Mutating a minibinder against a DUF1579 protein

The starting design was a helical minibinder of 76 residues, modelled against a DUF1579 domain-containing protein from the Bacteroidota/Chlorobiota group. All structures and outcomes here are computed predictions, untested by experiment.

Target sequence: MKKLTLVLLTFLFCGSSWSQTLDKYPFESSDKHPFGLLNPKAPRQTGDFASMIGQSECFSANRKPDGSWQDSLKMLWTFKYIMNGMAVQDETLKEDGKHSGSIRQYNADSAQWYVSYYSSSFAPNVLPVWHGNLMDGKIVLKMKQKSPNGLDGYSRLTFYEISDDSFKWIGEWVNDQETIVYPFWKISCHKKIDDKL

Starting binder: MSDFSSDEDIIKFFKDEFKKAKKKAKSSSDSDNSSLSSMLERLLKAIEEGSDDFWDYWMQFSADSSFYSRLLSLLK

Predicted complex (target, then binder):
């Protein structure tokens, strides 16, 4: 009787400590939710990337300087909720060793996404930032940018053909007159299926 | 003269300008021009090797709002 009571109190004390920690950050990545959860206190648009949350097996191809496309490379693309479900982060792991990621936050005051890009290839003083929204089933992000030959325009990153099990992404440069559209990076993805039944 | 509507025209035209700018930046004692020389070296290497790094470098370097003004200053 006394030994059983002591063991019960010990388990109760340990369980309470972990329960309080989990209750503090319930939307953070965990064993149960490895990619985190959307926080209901976040702007509702923070859920715009919900179809991409998790891991996807992708093919990636970049444009070469001569205008030809490289052969497609395998890429693992992971999206998760971060900062207790207040934002989205992604990471690409590409078979050529060129990796990248972005921090994605929706700003309710300006009513748009802000997406900061970084890569393993170069660590700049200033990260490029795209801004934009989900519109008509596509997520479209823009950053003002000249072409390499000095034309005024912007880079445009688009998630499109978004479904429960797949999505596509394309990076394009577009001039201000919108008479030139130059695709420079394309990705097609299928969501990894968890075999756990 | 609107030949710059093709993919080839977007890249080809600036290859020679990047070489000029790199050469002038290397001969300068200004530390900002030394950094610009390093950026142009990466772009030129990507062009010469046919590397898909070109657009990734361009996207990152051109996010610096002063990049183009420094480049044009060297090409005078």
């Amino acid at each position: 009787m006394k030994k059983l009571t002591l063991v019960l109190l010990t388990f109760l004390f340990c369980g309470s400590s972990w329960s309080q920690t989990l209750d503090k950050y319930p939307f953070e990545s965990s064993d149960k939710h490895p990619f985190g959860l959307l926080n209901p206190k976040a702007p509702r648009q923070t859920g715009d990337f919900a179809s991409m949350i998790g891991q996807s097996e992708c093919f990636s191809a970049n444009r070469k300087p001569d205008g030809s496309w490289q052969d497609s490379l395998k890429m693992l693309w992971t999206f998760k909720y971060i900062m207790n479900g207040m934002a989205v982060q992604d990471e690409t792991l590409k078979e050529d060793g060129k990796h990248s990621g972005s921090i994605r936050q929706y700003n309710a005051d300006s009513a748009q996404w802000y997406v900061s890009y970084y890569s393993s290839s170069f660590a700049p003083n200033v990260l490029p930032v795209w801004h934009g929204n989900l519109m008509d089933g596509k997520i479209v992000l823009k950053m003002k940018q000249k072409s390499p030959n000095g034309l005024d325009g912007y880079s445009r990153l688009t998630f499109y053909e978004i479904s429960d099990d797949s999505f596509k992404w394309i990076g394009e440069w577009v001039n201000d007159q919108e008479t030139i559209v130059y695709p420079f990076w394309k990705i097609s993805c299928h969501k990894k299926i968890d075999d756990k039944l | 003269m609107s030949d710059f509507s093709s993919d080839e025209d977007i890249i080809k035209f600036f290859k020679d300008e990047f070489k000029k700018a790199k050469k002038k930046a290397k001969s300068s004692s200004d530390s900002d021009n030394s950094s610009l020389s390093s950026m142009l070296e990466r772009l030129l290497k990507a062009i010469e090797e046919g590397s898909d790094d070109f657009w990734d470098y361009w996207m990152q370097f051109s996010a610096d709002s002063s990049f183009y003004s420094r480049l044009l200053s060297l090409l005078k």

The binder's third helix made most of the contacts. Its Trp55 lay against target Pro148, Trp173, Tyr182 and Phe184, its Met59 met target Trp130 and Phe184, and its Asp56 hydrogen-bonded to target Tyr117 and Ser119. The first helix reached target Arg63, Pro65, Asn149 and Tyr182. Each step below introduced several binder mutations into the best design so far.

1. With Ile10 to Val and Gly50 to Asn, predicted engagement with the target intensified greatly. In the first helix, Val10 kept the contact with target Tyr182 and added Trp173. Loop residue Gly50 had only grazed the target, whereas Asn50 rested against target Lys64 and hydrogen-bonded to Asp66, including its backbone. Either change could have helped, and both were carried forward.

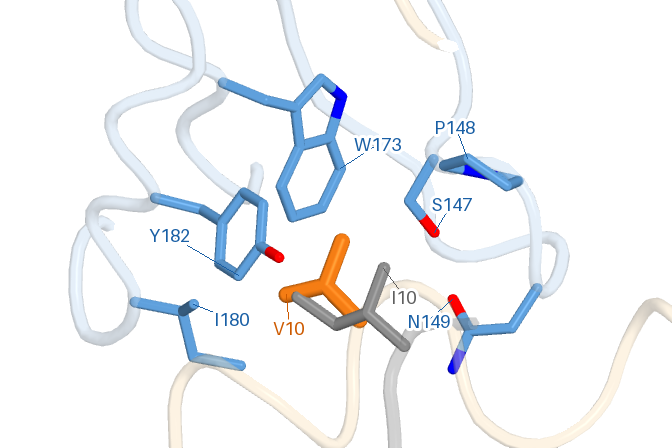
Ile10 to Val near target Trp173 and Tyr182, with the old side chain gray, the new one orange and target residues blue. Throughout, dashed lines are the polar contacts of just the one model drawn; the text counts only contacts that most of the models share.

2. The binder bearing Phe4 to Leu, Asn50 to Glu, Met59 to Tyr and Phe61 to Tyr was predicted to engage far less tightly than the best design so far. It could not be placed reliably and was dropped. Glu50 may have been repelled by target Asp66, or Tyr59 may have been too bulky beside target Trp130 and Phe184.

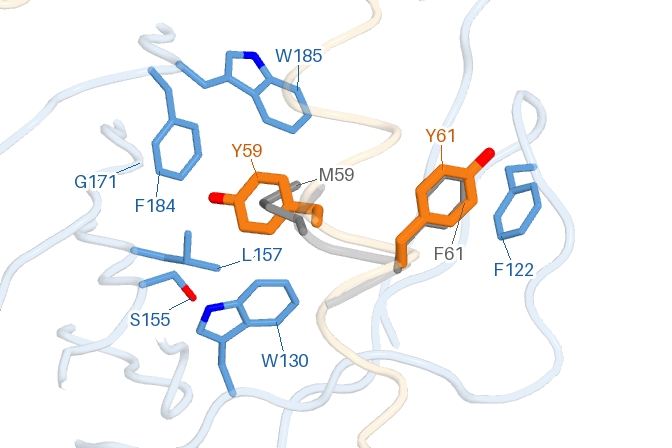
Met59 to Tyr and Phe61 to Tyr, with target Phe122, Trp130 and Phe184.

3. The variant with Asn50 to Tyr and Tyr57 to Ser lost much of its predicted affinity and was discarded. No dependable pose emerged. The mutations removed the amide that had bonded to target Asp66 and a ring that had touched target Phe122, and either loss might have mattered.

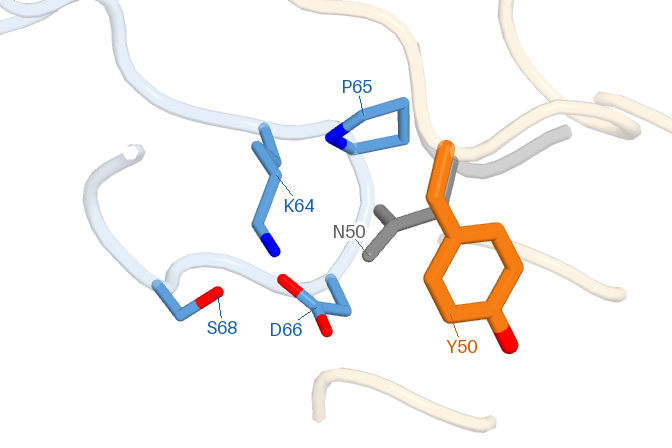
Asn50 to Tyr beside target Lys64, Pro65 and Asp66.

4. Together, Phe18 to Thr and Asp52 to Glu decreased predicted affinity, and neither was kept. Thr18 lost a light touch on target Pro148. In the loop before the third helix, Glu52 retained the salt bridge to target Lys98 but lost the hydrogen bond to Gln70, while still holding a negative charge near target Asp96.

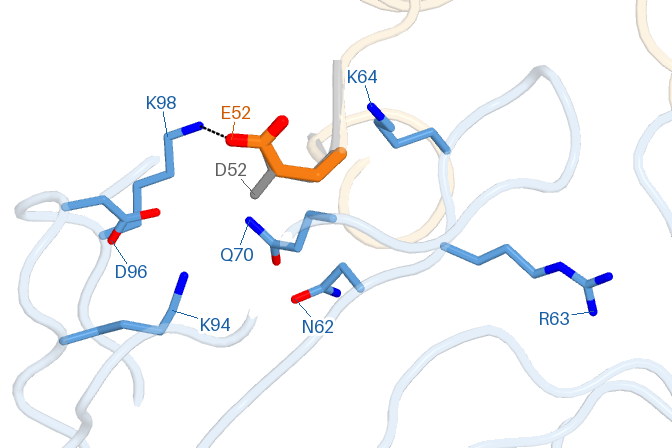
Asp52 to Glu among target Gln70, Asp96 and Lys98.

5. Phe4 to Leu, Met39 to Gln, Trp55 to Gly and Ala63 to Gln were set against the best design so far, which held a large advantage in predicted binding and stayed. The variant's position was uncertain. Gly55 was a plausible cause, since glycine destabilizes helices and offers nothing to replace a ring that had covered target Pro148, Tyr182 and Phe184.

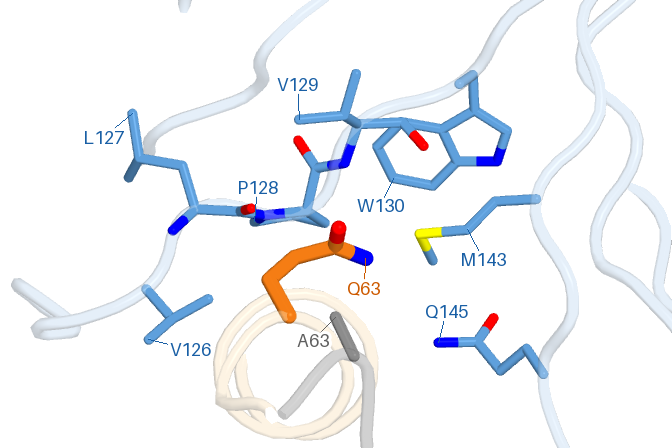
Ala63 to Gln near target Pro128 and Met143, with the variant laid onto the earlier design's pose.

6. For the variant with Ile11 to Leu, Asn50 to Gly, Trp58 to Phe and Met59 to Ile, predicted binding deteriorated sharply. It had no trustworthy pose and was set aside. Restoring Gly50 removed the side chain that had bonded to target Asp66, but its effect could not be separated from those of the three hydrophobic swaps.

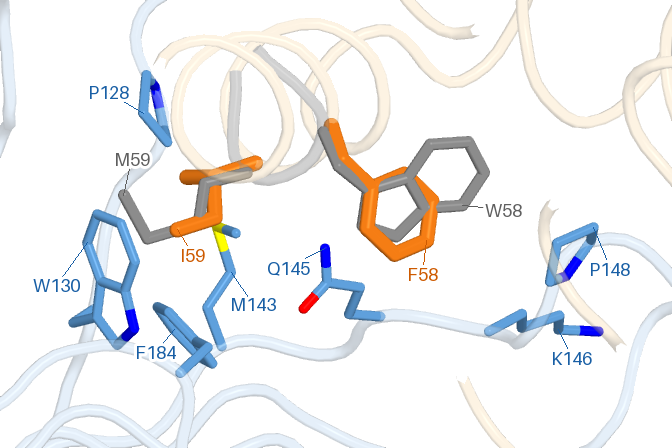
Met59 to Ile and Trp58 to Phe, with target Trp130, Lys146, Pro148 and Phe184.

7. With Asp7 to Glu and Asp52 to Ala, predicted engagement remained about steady, and the best design so far stood. The longer Glu7 formed a salt bridge with target Arg63. Ala52 gave up the bonds to target Gln70 and Lys98, but lay against Asn62 and Gln70 and placed no charge near Asp96. These gains and losses may have cancelled.

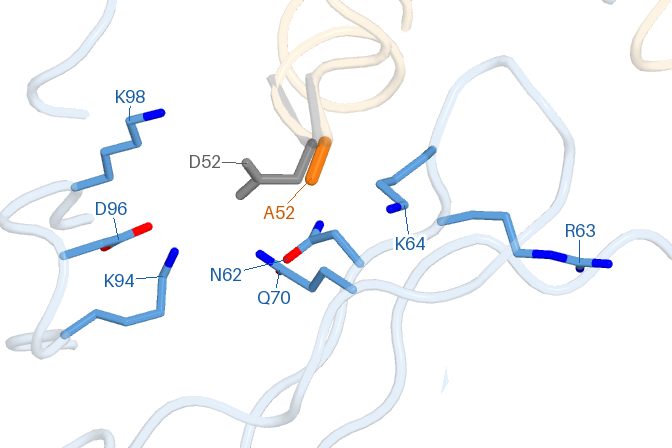
Asp52 to Ala, with target Asn62, Gln70, Asp96 and Lys98.

8. The binder bearing Asp7 to Leu, Ile11 to Tyr, Trp55 to Met and Trp58 to Glu was expected to engage much less tightly, and was not kept. Of Trp55's target partners, Met55 retained only Phe184. Glu58 lost the hydrogen bond to the backbone of target Lys146 and most of the packing along that loop. Tyr11 reached target Pro148, apparently too little to offset losing two broad rings.

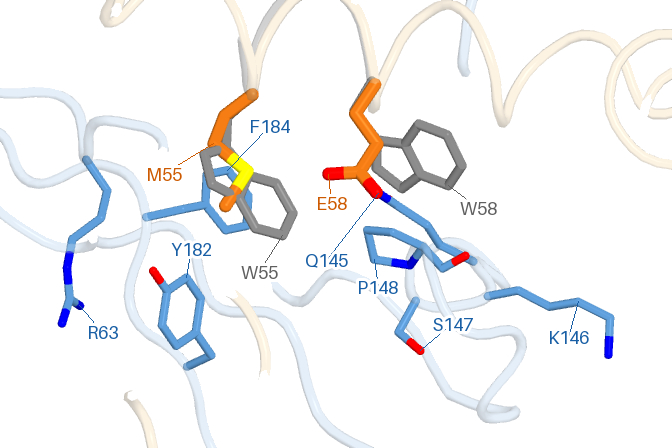
Trp55 to Met and Trp58 to Glu, with target Lys146, Pro148, Tyr182 and Phe184.

9. The variant with Asp3 to Glu, Asp7 to Glu, Asp52 to Val and Met59 to Ile gained predicted affinity and became the best design so far. Glu3 made no lasting contact, while Glu7 again paired with target Arg63. Val52 fitted against target Asn62, Gln70 and Lys98 without bringing a charge near Asp96. Ile59 left target Tyr117 but kept Trp130 and Phe184. Since Glu7 had also appeared in the tie at step 7, the other mutations probably contributed.

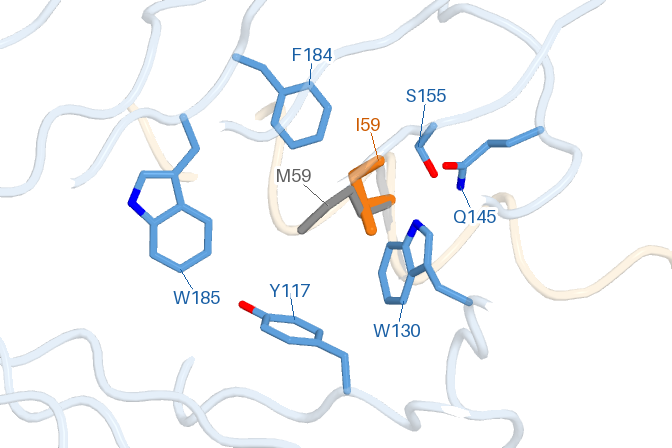
Met59 to Ile near target Tyr117, Trp130 and Phe184.

10. Changing Asp56 to Ile and Trp58 to Tyr greatly decreased predicted affinity, so both were left behind. Tyr58 preserved the hydrogen bond to the backbone of target Lys146. Ile56 touched target Trp185 but could not bond to the hydroxyls of Tyr117 and Ser119, which made it the likelier cause.

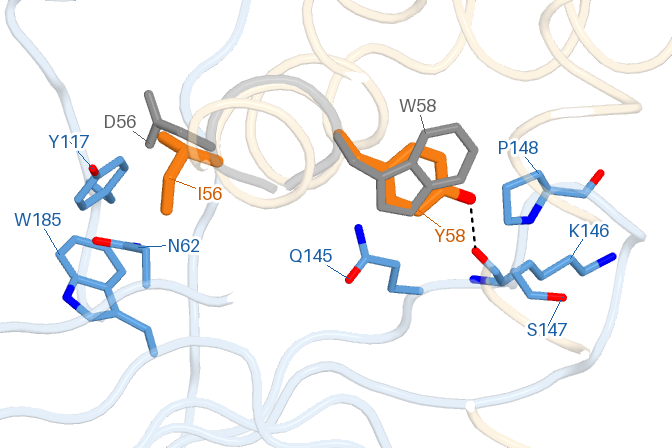
Trp58 to Tyr and Asp56 to Ile, with target Tyr117, Lys146, Pro148 and Trp185.

11. When Asp9 to Asn, Val52 to Leu, Ile59 to Val and Gln60 to Val were compared with the best design so far, predicted binding strongly favored the existing design, which stayed. Asn9 kept a backbone bond to target Asn149, and Leu52 traded target Lys98 for Lys64. The shorter Val59 no longer reached target Phe184, and Val60 lost the hydrogen bond to target Ser119. The third helix may therefore have fitted less closely.

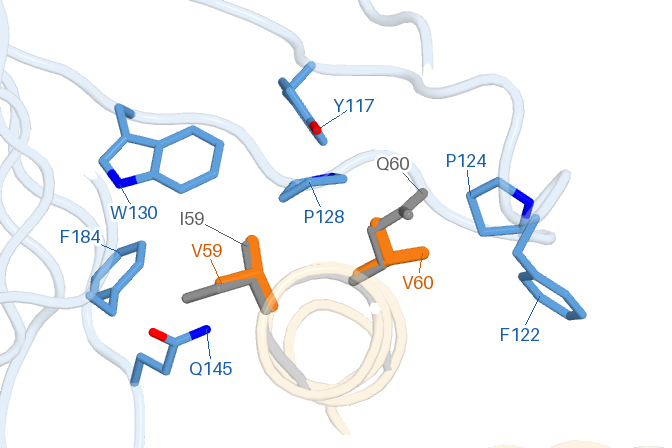
Ile59 to Val and Gln60 to Val, with target Phe122, Pro124, Trp130 and Phe184.

12. For the variant with Trp55 to Tyr and Phe61 to Arg, modelled binding deteriorated severely. It found no convincing pose and was dropped. Tyrosine may have been too small to span target Trp173, Tyr182 and Phe184, although replacing the ring that met target Phe122 with a charged arginine could also explain the result.

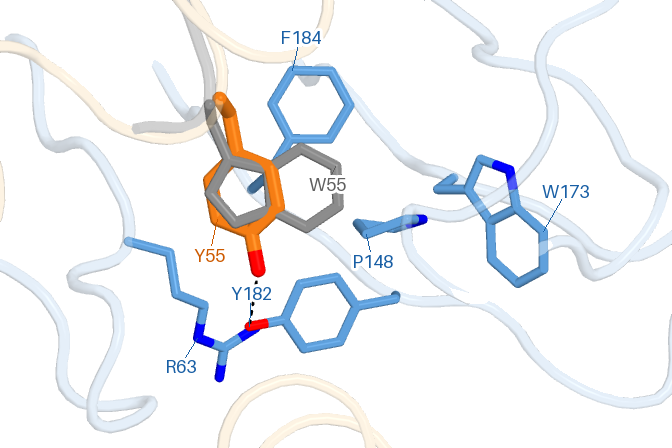
Trp55 to Tyr among target Trp173, Tyr182 and Phe184.

13. With Glu7 to Val, Arg42 to Ile, Asp53 to Trp and Trp55 to Met, predicted engagement faded markedly, and the variant was discarded. Ile42 still touched target Phe122, but Val7 and Trp53 gave up salt bridges to target Arg63 and Lys98, respectively. Met55 again held only target Phe184, suggesting that a flexible chain covered this surface poorly.

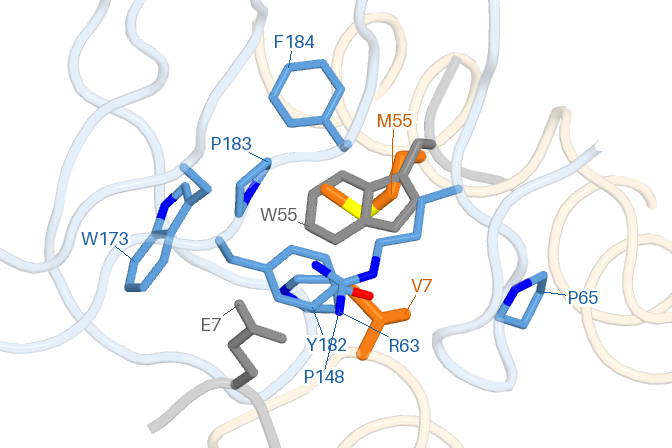
Trp55 to Met and Glu7 to Val, with target Arg63, Trp173, Tyr182 and Phe184.

14. The binder bearing Phe4 to Ile, Ser51 to Asp, Trp58 to Phe and Gln60 to Asn was predicted to engage more tightly, and all four mutations were carried forward. Where Phe4 had by then no stable contact, Ile4 settled against hydrophobic target residues Leu151, Trp173 and Ile180. Asp51, like the serine, only brushed target Pro65. Phe58 shifted from the Lys146 to Pro148 stretch of the target to Gln145, and Asn60 moved to target Phe122 and Pro124. The new packing may have outweighed the lost hydrogen bonds to target Lys146 and Ser119.

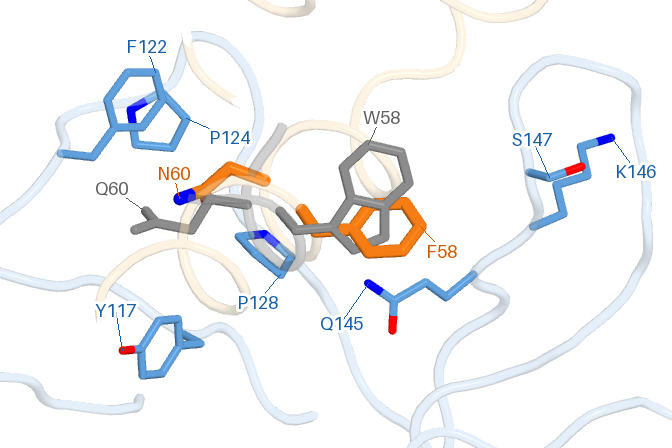
Gln60 to Asn and Trp58 to Phe, with target Phe122, Pro124, Gln145 and Lys146.

15. The variant with Asp56 to Glu and Ser65 to Glu roughly kept its predicted affinity, without displacing the best design so far. Glu56 still hydrogen-bonded to target Ser119 and now rested against Tyr117 instead of bonding to it, so a longer acid seemed tolerable. Position 65, in the fourth helix, made no lasting contact either way.

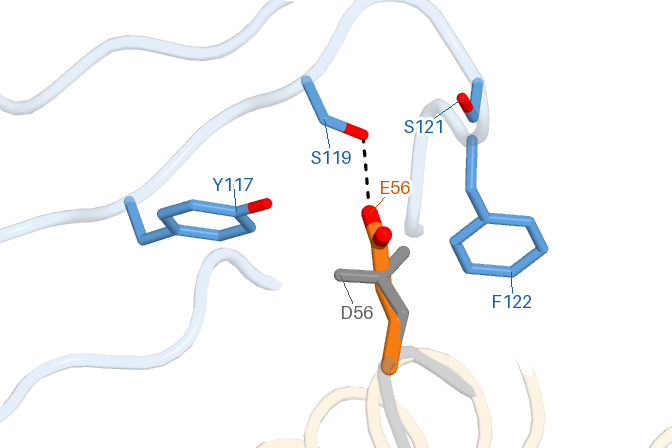
Asp56 to Glu beside target Tyr117 and Ser119.

16. Within the binder, Ser5 to Asn, Glu17 to Tyr, Ile59 to Ala and Asp64 to Phe greatly decreased predicted affinity and were not retained. In the first helix, Glu17 had hydrogen-bonded to target Ser147 and Asn149, whereas Tyr17 bonded only to Ser147. Ala59, like valine earlier, fell short of target Phe184. Asn5 and Phe64 hardly met the target, offering little apparent compensation.

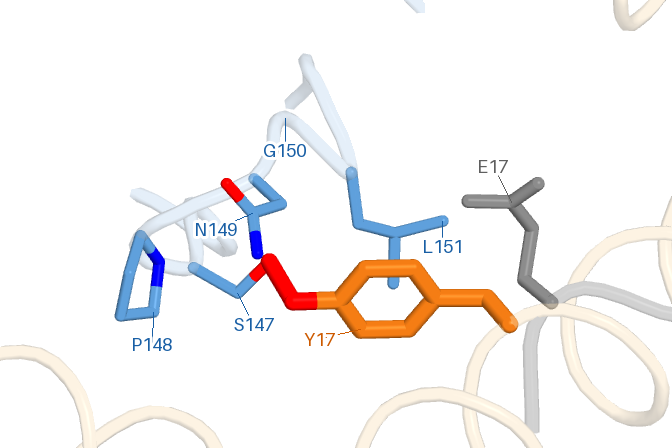
Glu17 to Tyr beside target Ser147, Pro148 and Asn149.

17. Phe14 to Arg, Ile47 to Asp, Asp51 to Glu and Tyr68 to Trp faced the best design so far, which kept a large advantage in predicted binding. The variant's pose shifted. Arg14 left target Ser147 and Trp173 for Asn149, Asp47 nearly lost target Pro65, and Trp68 lost the hydrogen bond to the backbone of target Lys146. Putting charges at two hydrophobic contacts plausibly loosened the fit, despite a new backbone bond from Glu51 to target Lys98.

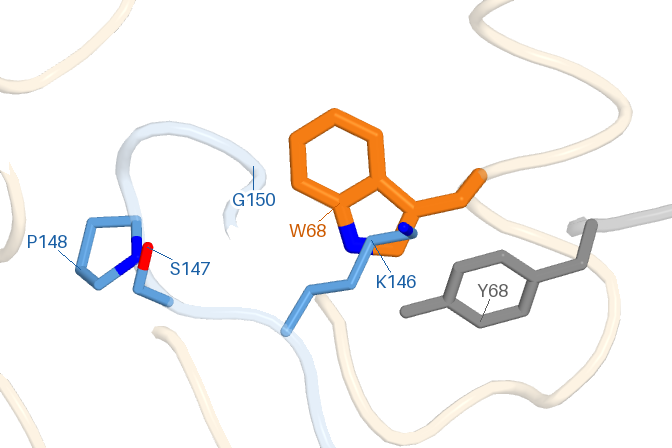
Tyr68 to Trp near target Lys146 and Gly150.

The best design overall came from step 14 and included the mutations of steps 1 and 9. Its interface was modelled with confidence, and its predicted binding was far better than that of the starting design.

Final binder: MSEISSEEDVIKFFKDEFKKAKKKAKSSSDSDNSSLSSMLERLLKAIEENDVDFWDYFINFSADSSFYSRLLSLLK

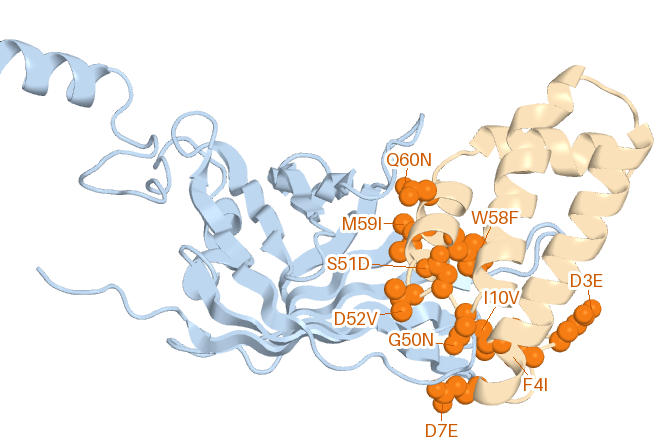
The final complex, with the target pale blue, the binder pale orange and side chains that differ from the start as orange spheres.

Because mutations always came in groups, the preferences at single positions remain inferences. The predictions favored a hydrophobic core, with binder Trp55 across target Trp173, Tyr182 and Phe184, and a medium-sized Ile or Met at binder position 59 touching target Trp130 and Phe184. Binder Ile4, Val10 and Phe14 extended this packing around target Trp173.

Around that core, they favored matched polar groups on the binder: Asn50 for target Asp66, Asp or Glu at 56 for target Ser119 and Tyr117, Glu17 for target Ser147 and Asn149, and Glu7 and Asp53 for target Arg63 and Lys98. Binder position 52 accepted a small uncharged residue, and 58 accepted Trp or Phe. The changes to avoid, on these predictions, were replacing binder Trp55 or Asn50, shortening 59 to Val or Ala, making 56 hydrophobic, and putting charges at 14 and 47.